The starting design was a 112-residue nanobody (VHH) directed at a DUF4174 domain-containing protein from Christiangramia. None of these binders was made or assayed, so all structures and outcomes are computed predictions.

Target sequence: MKKLLIFVLTLITYSTMTSQSIADFQWKNRLIVVFTDSINSQKFQEQLELFKNEMDGFNDRKLKLIHHLPHKKQIVLPEVSEWQDSSFYKKNKKKKAADFEVILIGLDGGVKLRQYRLVETKEIFDLIDSMPMRQSEIRENN

Starting nanobody: EVQLVESGGGLVQAGGSLRLSCVASGITDSLPQAAWYRQPPGNERDWVATILFGVAFYADSVKGRFTVSRDNAKNTLYLQMNSLEPEDTATYYCWDFQLSIWGQGTLVTVSS

A model of the two together, with the target as the first chain:
């Protein structure tokens, strides 16, 4: 009788990361997109510091923070993704010479805010909380 | 070729401490965006902590007990684990978000 040698291969489960375009978030998430030219941008790091303790507020508002370089983007909050190829920067960063540009994209995919400075958490949350779609969400959760 | 190598695992009694290290070889600017994960025996890999440019985030189960940090000069990521519990028993993995690579893991066993 020949015994079949069974190799017990330890399967390392790799999380497959799905590539998502900015347009894929329409009707799912609100986005803060921060455009910088360097992965090591000091202004981005300062912006992240302002948001770091606001995860419950981000989740409650379906809000994601995206760091966008000229050819790639990363979701940073509420969870961190791999860097993914993205062409959104070229068509959507309005001030090409600015080293820091921030936009808020609503659920409908429209730009609701554009700034060239750090934005405070209260500023973003108050703007979102004033929107009709946000008011509807609040009523449904009650 | 860039490799991530975890070390510092071992057997420790409950309430004890360990410090894990993850060293990136080959590229001096790796690990500014990095994470620790753990895989308990017979379970899926769970997120533990993330560091982005010195800003740290923690899973609820380890908050206040674990600290993630990075030494830029040594290209090394650390996980300081205090007040260890048997439920912390796992293989701990380092992840680099820029390179999208895993380390090989280091085993931590916490006995009661």
């Amino acid at each position: 009788m020949k015994k079949l040698l069974i190799f017990v291969l330890t399967l390392i489960t790799y999380s497959t990361m799905t590539s998502q375009s900015i347009a894929d978030f329409q009707w799912k998430n609100r986005l803060i997109v921060v455009f910088t030219d360097s992965i090591n941008s000091q202004k981005f790091q300062e912006q992240l510091e302002l948001f770091k303790n606001e995860m419950d507020g981000f989740n409650d508002r379906k809000l994601k923070l995206i760091h966008h370089l000229p050819h790639k983007k990363q979701i940073v909050l509420p969870e961190v993704s791999e860097w993914q190829d993205s062409s959104f920067y070229k068509k959507n960063k309005k001030k090409k010479a600015a080293d820091f540009e921030v936009i808020l994209i609503g659920l409908d995919g429209g730009v609701k805010l554009r700034q060239y400075r750090l934005v405070e958490t209260k500023e973003i949350f108050d703007l979102i909380d004033s929107m009709p779609m946000r008011q509807s969400e609040i009523r449904e959760n009650n | 070729e860039v490799q991530l190598v975890e070390s510092g695992g071992g057997l420790v009694q409950a309430g004890g401490s360990l410090r894990l290290s993850c060293v990136a070889s080959g590229i001096t600017d790796s690990l500014p965006q990095a994470a620790w994960y753990r895989q308990p025996p017979g379970n899926e890999r769970d997120w533990v902590a993330t560091i982005l440019f010195g800003v740290a985030f923690y899973a609820d189960s380890v908050k206040g007990r674990f600290t993630v940090s990075r030494d830029n000069a040594k290209n090394t990521l650390y996980l300081q684990m205090n007040s260890l519990e048997p439920e912390d028993t796992a293989t701990y993995y380092c992840w680099d978000f820029q390179l999208s690579i895993w380390g090989q893991g280091t085993l931590v066993t916490v006995s009661s």

Residues are numbered sequentially along each chain, not by an antibody scheme. The binder's CDR2 lay across a target helix and neighbouring strand and loop residues: L52 met the target's L48 and V80, F53 its I39, N40 and Q45, V55 its L48, E49 and K52, and F57 its K52 and L77. In CDR1, Q33 hydrogen-bonded to target Q74 and W83. CDR3 faced target loops, with W95 and S100 at E82, F97 on V80 and Q98 on I39.

Each variant was built on the best design so far, called the incumbent, and compared with it.

## Variant 1: F57L and Q98L

Binder F57 had rested against target K52 and L77, and binder Q98 against target I39. Computed for leucine at both positions: weaker binding to the target.

No reliable pose emerged. Leucine is hydrophobic but lacks both a flat ring and a polar amide, and the loss could not be assigned to either edit. The starting design remained the incumbent.

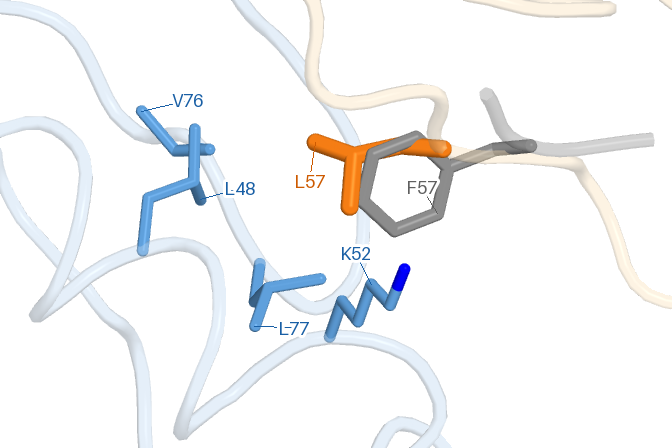
F57L is shown near target L48, K52, V76 and L77, with the old side chain gray, the new one orange and the target's residues blue. Throughout, dashed lines are the polar contacts of just the one model drawn; a bond that most other predictions lack is treated as absent in the text.

## Variant 2: Q33P, F97W and S100Y

Binder Q33 had hydrogen-bonded to target Q74 and W83, F97 had covered target V80, and S100 had hydrogen-bonded to target E82. One would expect this variant to bind more weakly than the incumbent.

Its placement was uncertain, and it was dropped. Proline cannot reproduce glutamine's side-chain hydrogen bonds, and the enlarged CDR3 residues may also have crowded the target loop.

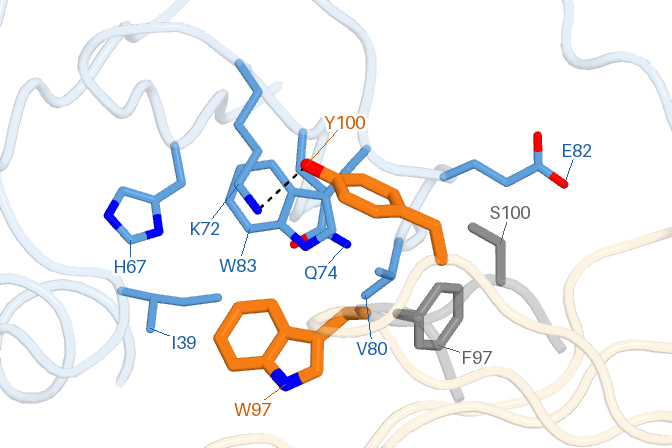
F97W and S100Y are shown with target residues including Q74, V80, E82 and W83.

## Variant 3: Q98I and S100F

Both edits fell in CDR3, where Q98 had touched target I39 and S100 had bonded to target E82. The pair entered as a large predicted regression from the incumbent.

The binder could not be positioned with confidence. Phenylalanine offers a carboxylate no hydrogen-bond donor, which may have mattered, though its effect was not separated from that of Q98I. Neither edit was kept.

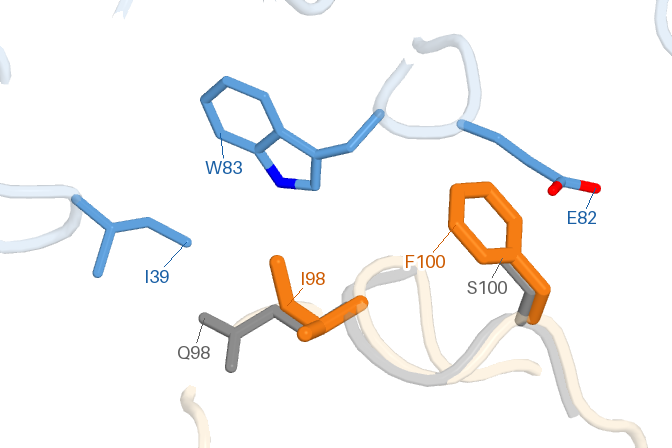
S100F and Q98I are shown near target I39, E82 and W83, with the variant laid onto the earlier design's pose.

## Variant 4: V55Q and F57S

In CDR2, V55 had sat against target L48, E49 and K52, and F57 against target K52 and L77. In the prediction, these edits appeared highly detrimental to binding.

No dependable complex resulted. Both edits made a hydrophobic side chain polar, probably leaving the target's leucines poorly covered. The incumbent stood.

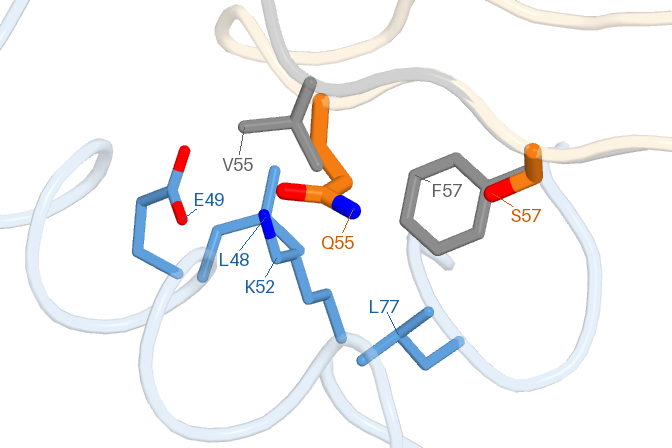
V55Q and F57S are shown near target L48, E49, K52 and L77, with the variant laid onto the earlier design's pose.

## Variant 5: Q33E and F53G

Binder Q33 had bonded to target Q74 and W83, while the ring of F53 had lain against target I39, N40 and Q45. The pair was flagged for a large predicted loss of affinity.

The pose was unresolved, and the variant was discarded. Glutamate keeps glutamine's shape but adds charge and cannot donate a hydrogen bond, a plausible liability here. Its share could not be separated from the removal of the ring.

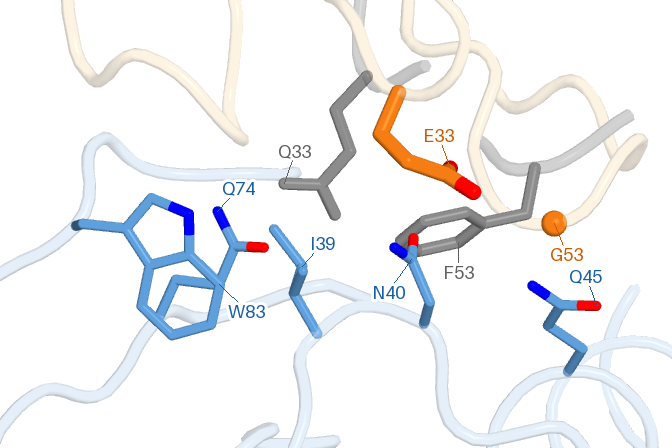
Q33E and F53G are shown with target I39, N40, Q45, Q74 and W83.

## Variant 6: Q33I and S100K

Both replaced residues had made hydrogen bonds, Q33 to target Q74 and W83, and S100 to target E82. The modelled interaction was greatly weakened.

There was no trustworthy pose, and the edits were set aside. Q33 had now been replaced by proline, glutamate and isoleucine, always in losing variants. That suggested its amide mattered, although it was never changed alone.

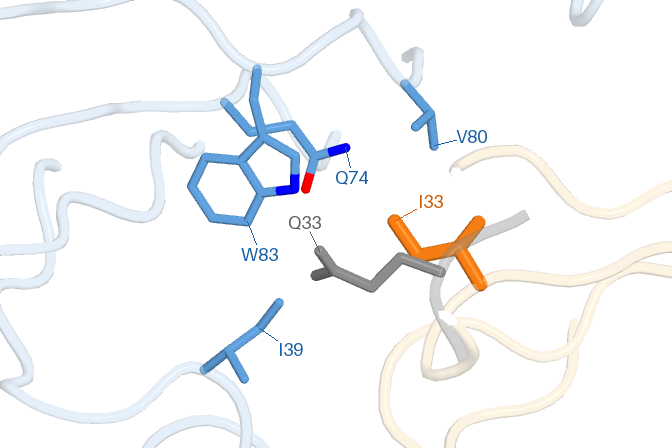
Q33I is shown near target I39, Q74, V80 and W83.

## Variant 7: F53W and S100K

Binder F53 had contacted target I39, N40 and Q45, and S100 had bonded to target E82. Computed binding was essentially unaltered.

W53 kept target I39 and Q45, reached F44 and hydrogen-bonded to N40. Binder K100 bonded to the backbone of target W83 in place of the E82 bond. Lysine could evidently be accommodated, which pointed toward Q33I as the problem in variant 6. With no net gain, the incumbent stayed.

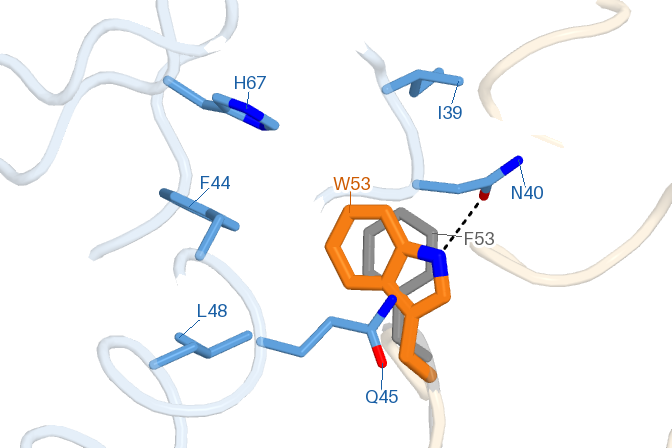
F53W is shown with target residues including I39, N40, F44 and Q45.

## Variant 8: T50K and F57E

In CDR2, T50 had only grazed target V80, while F57 had leaned on target K52 and L77. One would expect this variant to bind far more weakly than the incumbent.

It found no convincing pose and was not retained. Glutamate might in principle pair with target K52, but both edits put charge beside hydrophobic target residues, where shedding water would probably be costly.

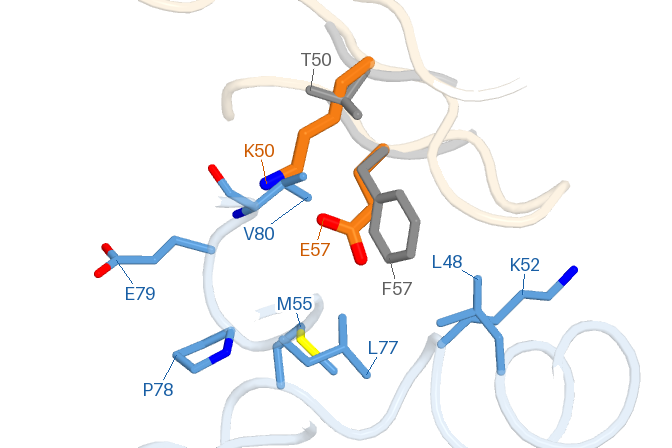
F57E and T50K are shown with target residues including L48, K52, L77 and V80, with the variant laid onto the earlier design's pose.

## Variant 9: F53G and F97Y

Binder F53 had met target I39, N40 and Q45, and F97 had met target V80. This pair registered as a predicted improvement and became the incumbent.

G53 merely brushed target Q45, while Y97 kept V80 and added S81. Elsewhere, binder G54 gained a backbone hydrogen bond to target Q45, and F57 reached target L48. Removing the ring may have let CDR2 settle against the helix, and tyrosine's hydroxyl may suit the polar loop beside V80, but neither edit was isolated. The result also made Q33E the likelier liability in variant 5.

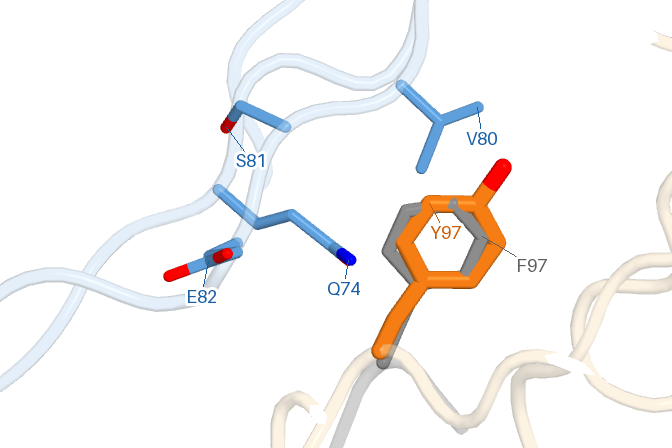
F97Y is shown with target Q74, V80, S81 and E82.

## Variant 10: P32L, F57L and S100K

In the new incumbent, P32 in CDR1 had no steady target contact, F57 touched target L48, K52 and L77, and S100 only skimmed target E82. The three edits together appeared beneficial to predicted binding and were carried forward.

Binder K100 lay against target E82 and hydrogen-bonded to the W83 backbone, L57 retained only K52, and L32 lightly touched N40. Binder V55 exchanged target K52 for Q45, and W95 lost its hold on E82. A long cationic side chain plausibly suited the acidic loop, but credit could not be divided. F57L had also been in losing variant 1, so its accompanying edits or background evidently mattered.

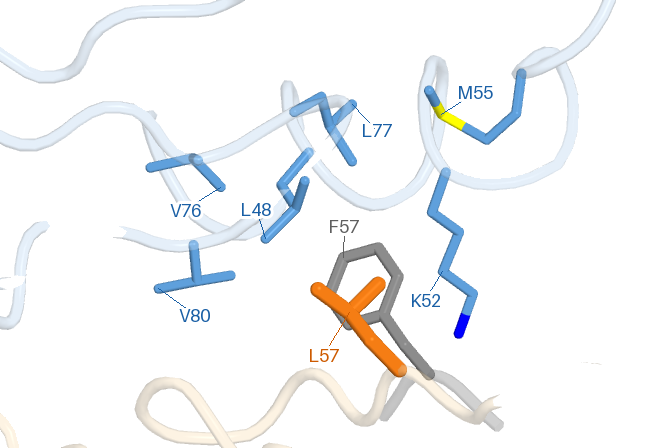
F57L is shown with target residues including L48, K52, V76 and L77.

## Variant 11: V55Y and Q98F

Binder V55 had nestled against target Q45, L48 and E49, and Q98 against target I39. The prediction flagged a large affinity loss.

No pose could be trusted, and the incumbent was unchanged. An aromatic ring may have been too bulky at either site, particularly where compact valine had lain close to the helix.

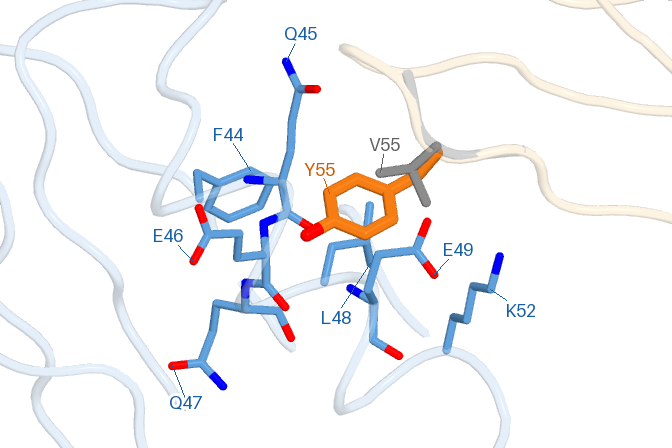
V55Y is shown with target residues including Q45, L48, E49 and K52, with the variant laid onto the earlier design's pose.

## Variant 12: L52Q and W95S

Binder L52 had contacted target V76 and V80, while W95 had made only marginal contact with target E82. In this variant, the predicted interaction was severely weakened.

The complex was ill-defined, and both edits were dropped. Glutamine probably matched the target's valines poorly, and losing the large tryptophan may have deprived CDR3 of internal support.

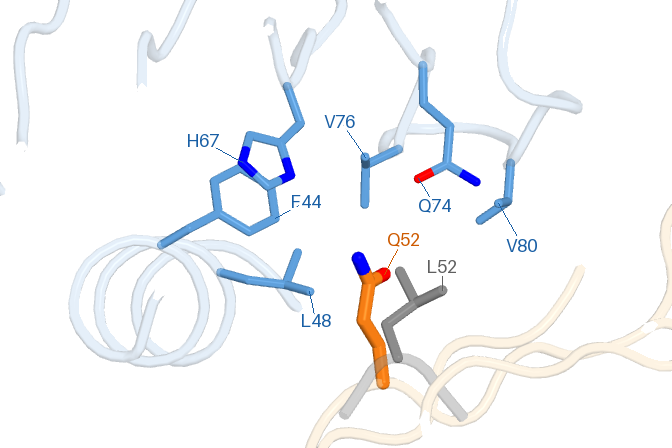
L52Q is shown with target residues including L48, V76 and V80.

## Variant 13: G54K and Q98I

Binder G54 had made a backbone hydrogen bond to target Q45, and Q98 had touched target I39. Computed for this pair: tighter binding, making it the incumbent.

K54 preserved the backbone bond and I98 stayed on target I39, while binder L52 lost target V76 and V55 lost E49. These contacts did not explain the gain. Isoleucine is a reasonable hydrophobic partner for I39, but Q98I had also been in losing variant 3, alongside S100F and on a different background.

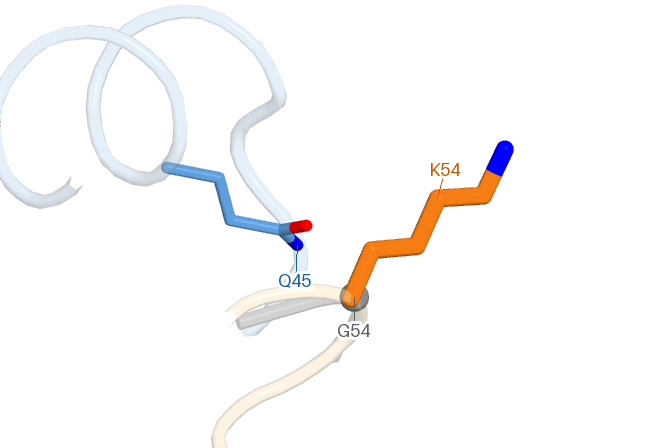
G54K is shown with target Q45.

## Variant 14: D29S and A56T

D29 in CDR1 had no stable target contact, and A56 in CDR2 had just brushed target K52. One would expect this variant to bind about as tightly as the incumbent.

S29 likewise made no lasting contact, while T56 formed a backbone hydrogen bond to target K52. An exposed bond may add little over one to water. The edits were not adopted.

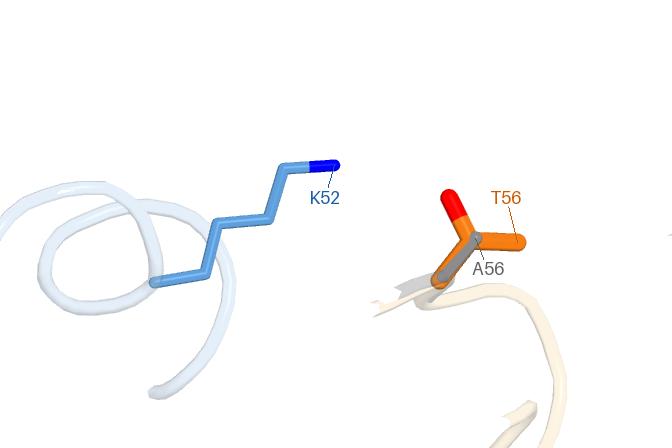
A56T is shown with target K52.

## Variant 15: S30G and A56T

S30 in CDR1 had no persistent target contact, and A56 had grazed target K52. The pair entered as a predicted regression and was not kept.

G30 made no steady contact, and T56 only skimmed target K52. Binder L52 gained a backbone hydrogen bond to target Q45 and V55 regained K52, so the contacts did not account for the loss. Since A56T was also in the neutral variant 14, a more flexible CDR1 from S30G was one possible cause.

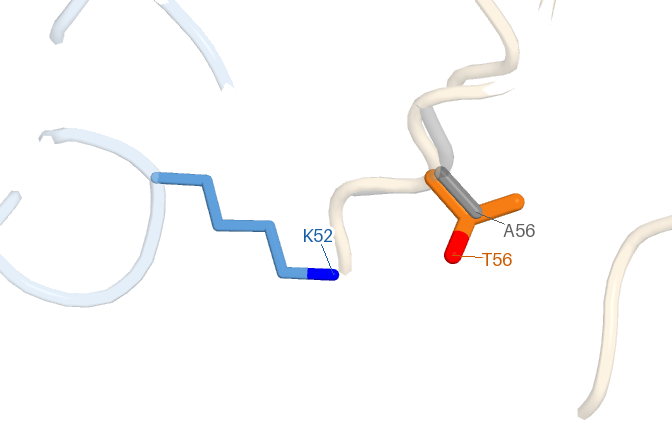
A56T is shown beside target K52.

## The final design

Variant 13 was the overall best, carrying P32L, F53G, G54K, F57L, F97Y, Q98I and S100K. It was predicted to bind far better than the starting design, with a confidently modelled interface.

Final nanobody: EVQLVESGGGLVQAGGSLRLSCVASGITDSLLQAAWYRQPPGNERDWVATILGKVALYADSVKGRFTVSRDNAKNTLYLQMNSLEPEDTATYYCWDYILKIWGQGTLVTVSS

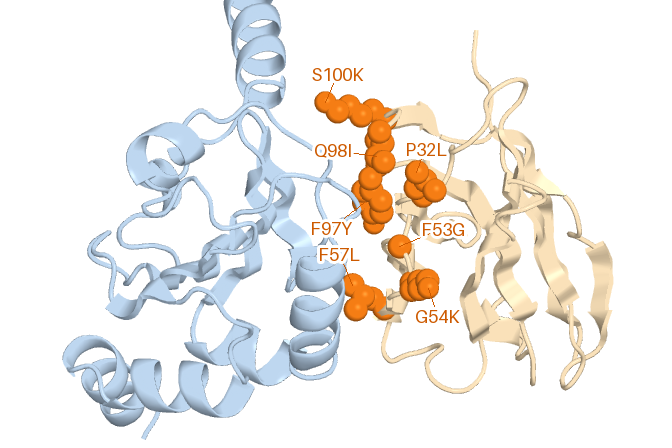
The whole final complex is shown with the target pale blue, the binder pale orange and the side chains that differ from the start as orange spheres.

## What the target wants

The predictions favored a neutral amide at binder position 33, where glutamine bonded to target Q74 and W83 and also touched I39. In CDR2 they favored modest hydrophobic side chains: L52 on target L48 and V80, V55 on Q45 and L48, and L57 on K52 and L77. Position 53 needed no ring, and position 54 reached target Q45 through its backbone. In CDR3 they favored tyrosine at 97 over target V80 and S81, isoleucine at 98 on I39, and lysine at 100 beside E82 and the W83 backbone.

The predictions disfavored variants that replaced binder Q33, put polar or charged residues at 52, 55 or 57, combined L52Q with W95S, introduced lysine at 50, or placed aromatic rings at 55, 98 or 100. Every edit was tried in combination, and several appeared in both winners and losers, so these preferences are inferences that depend on the rest of the design.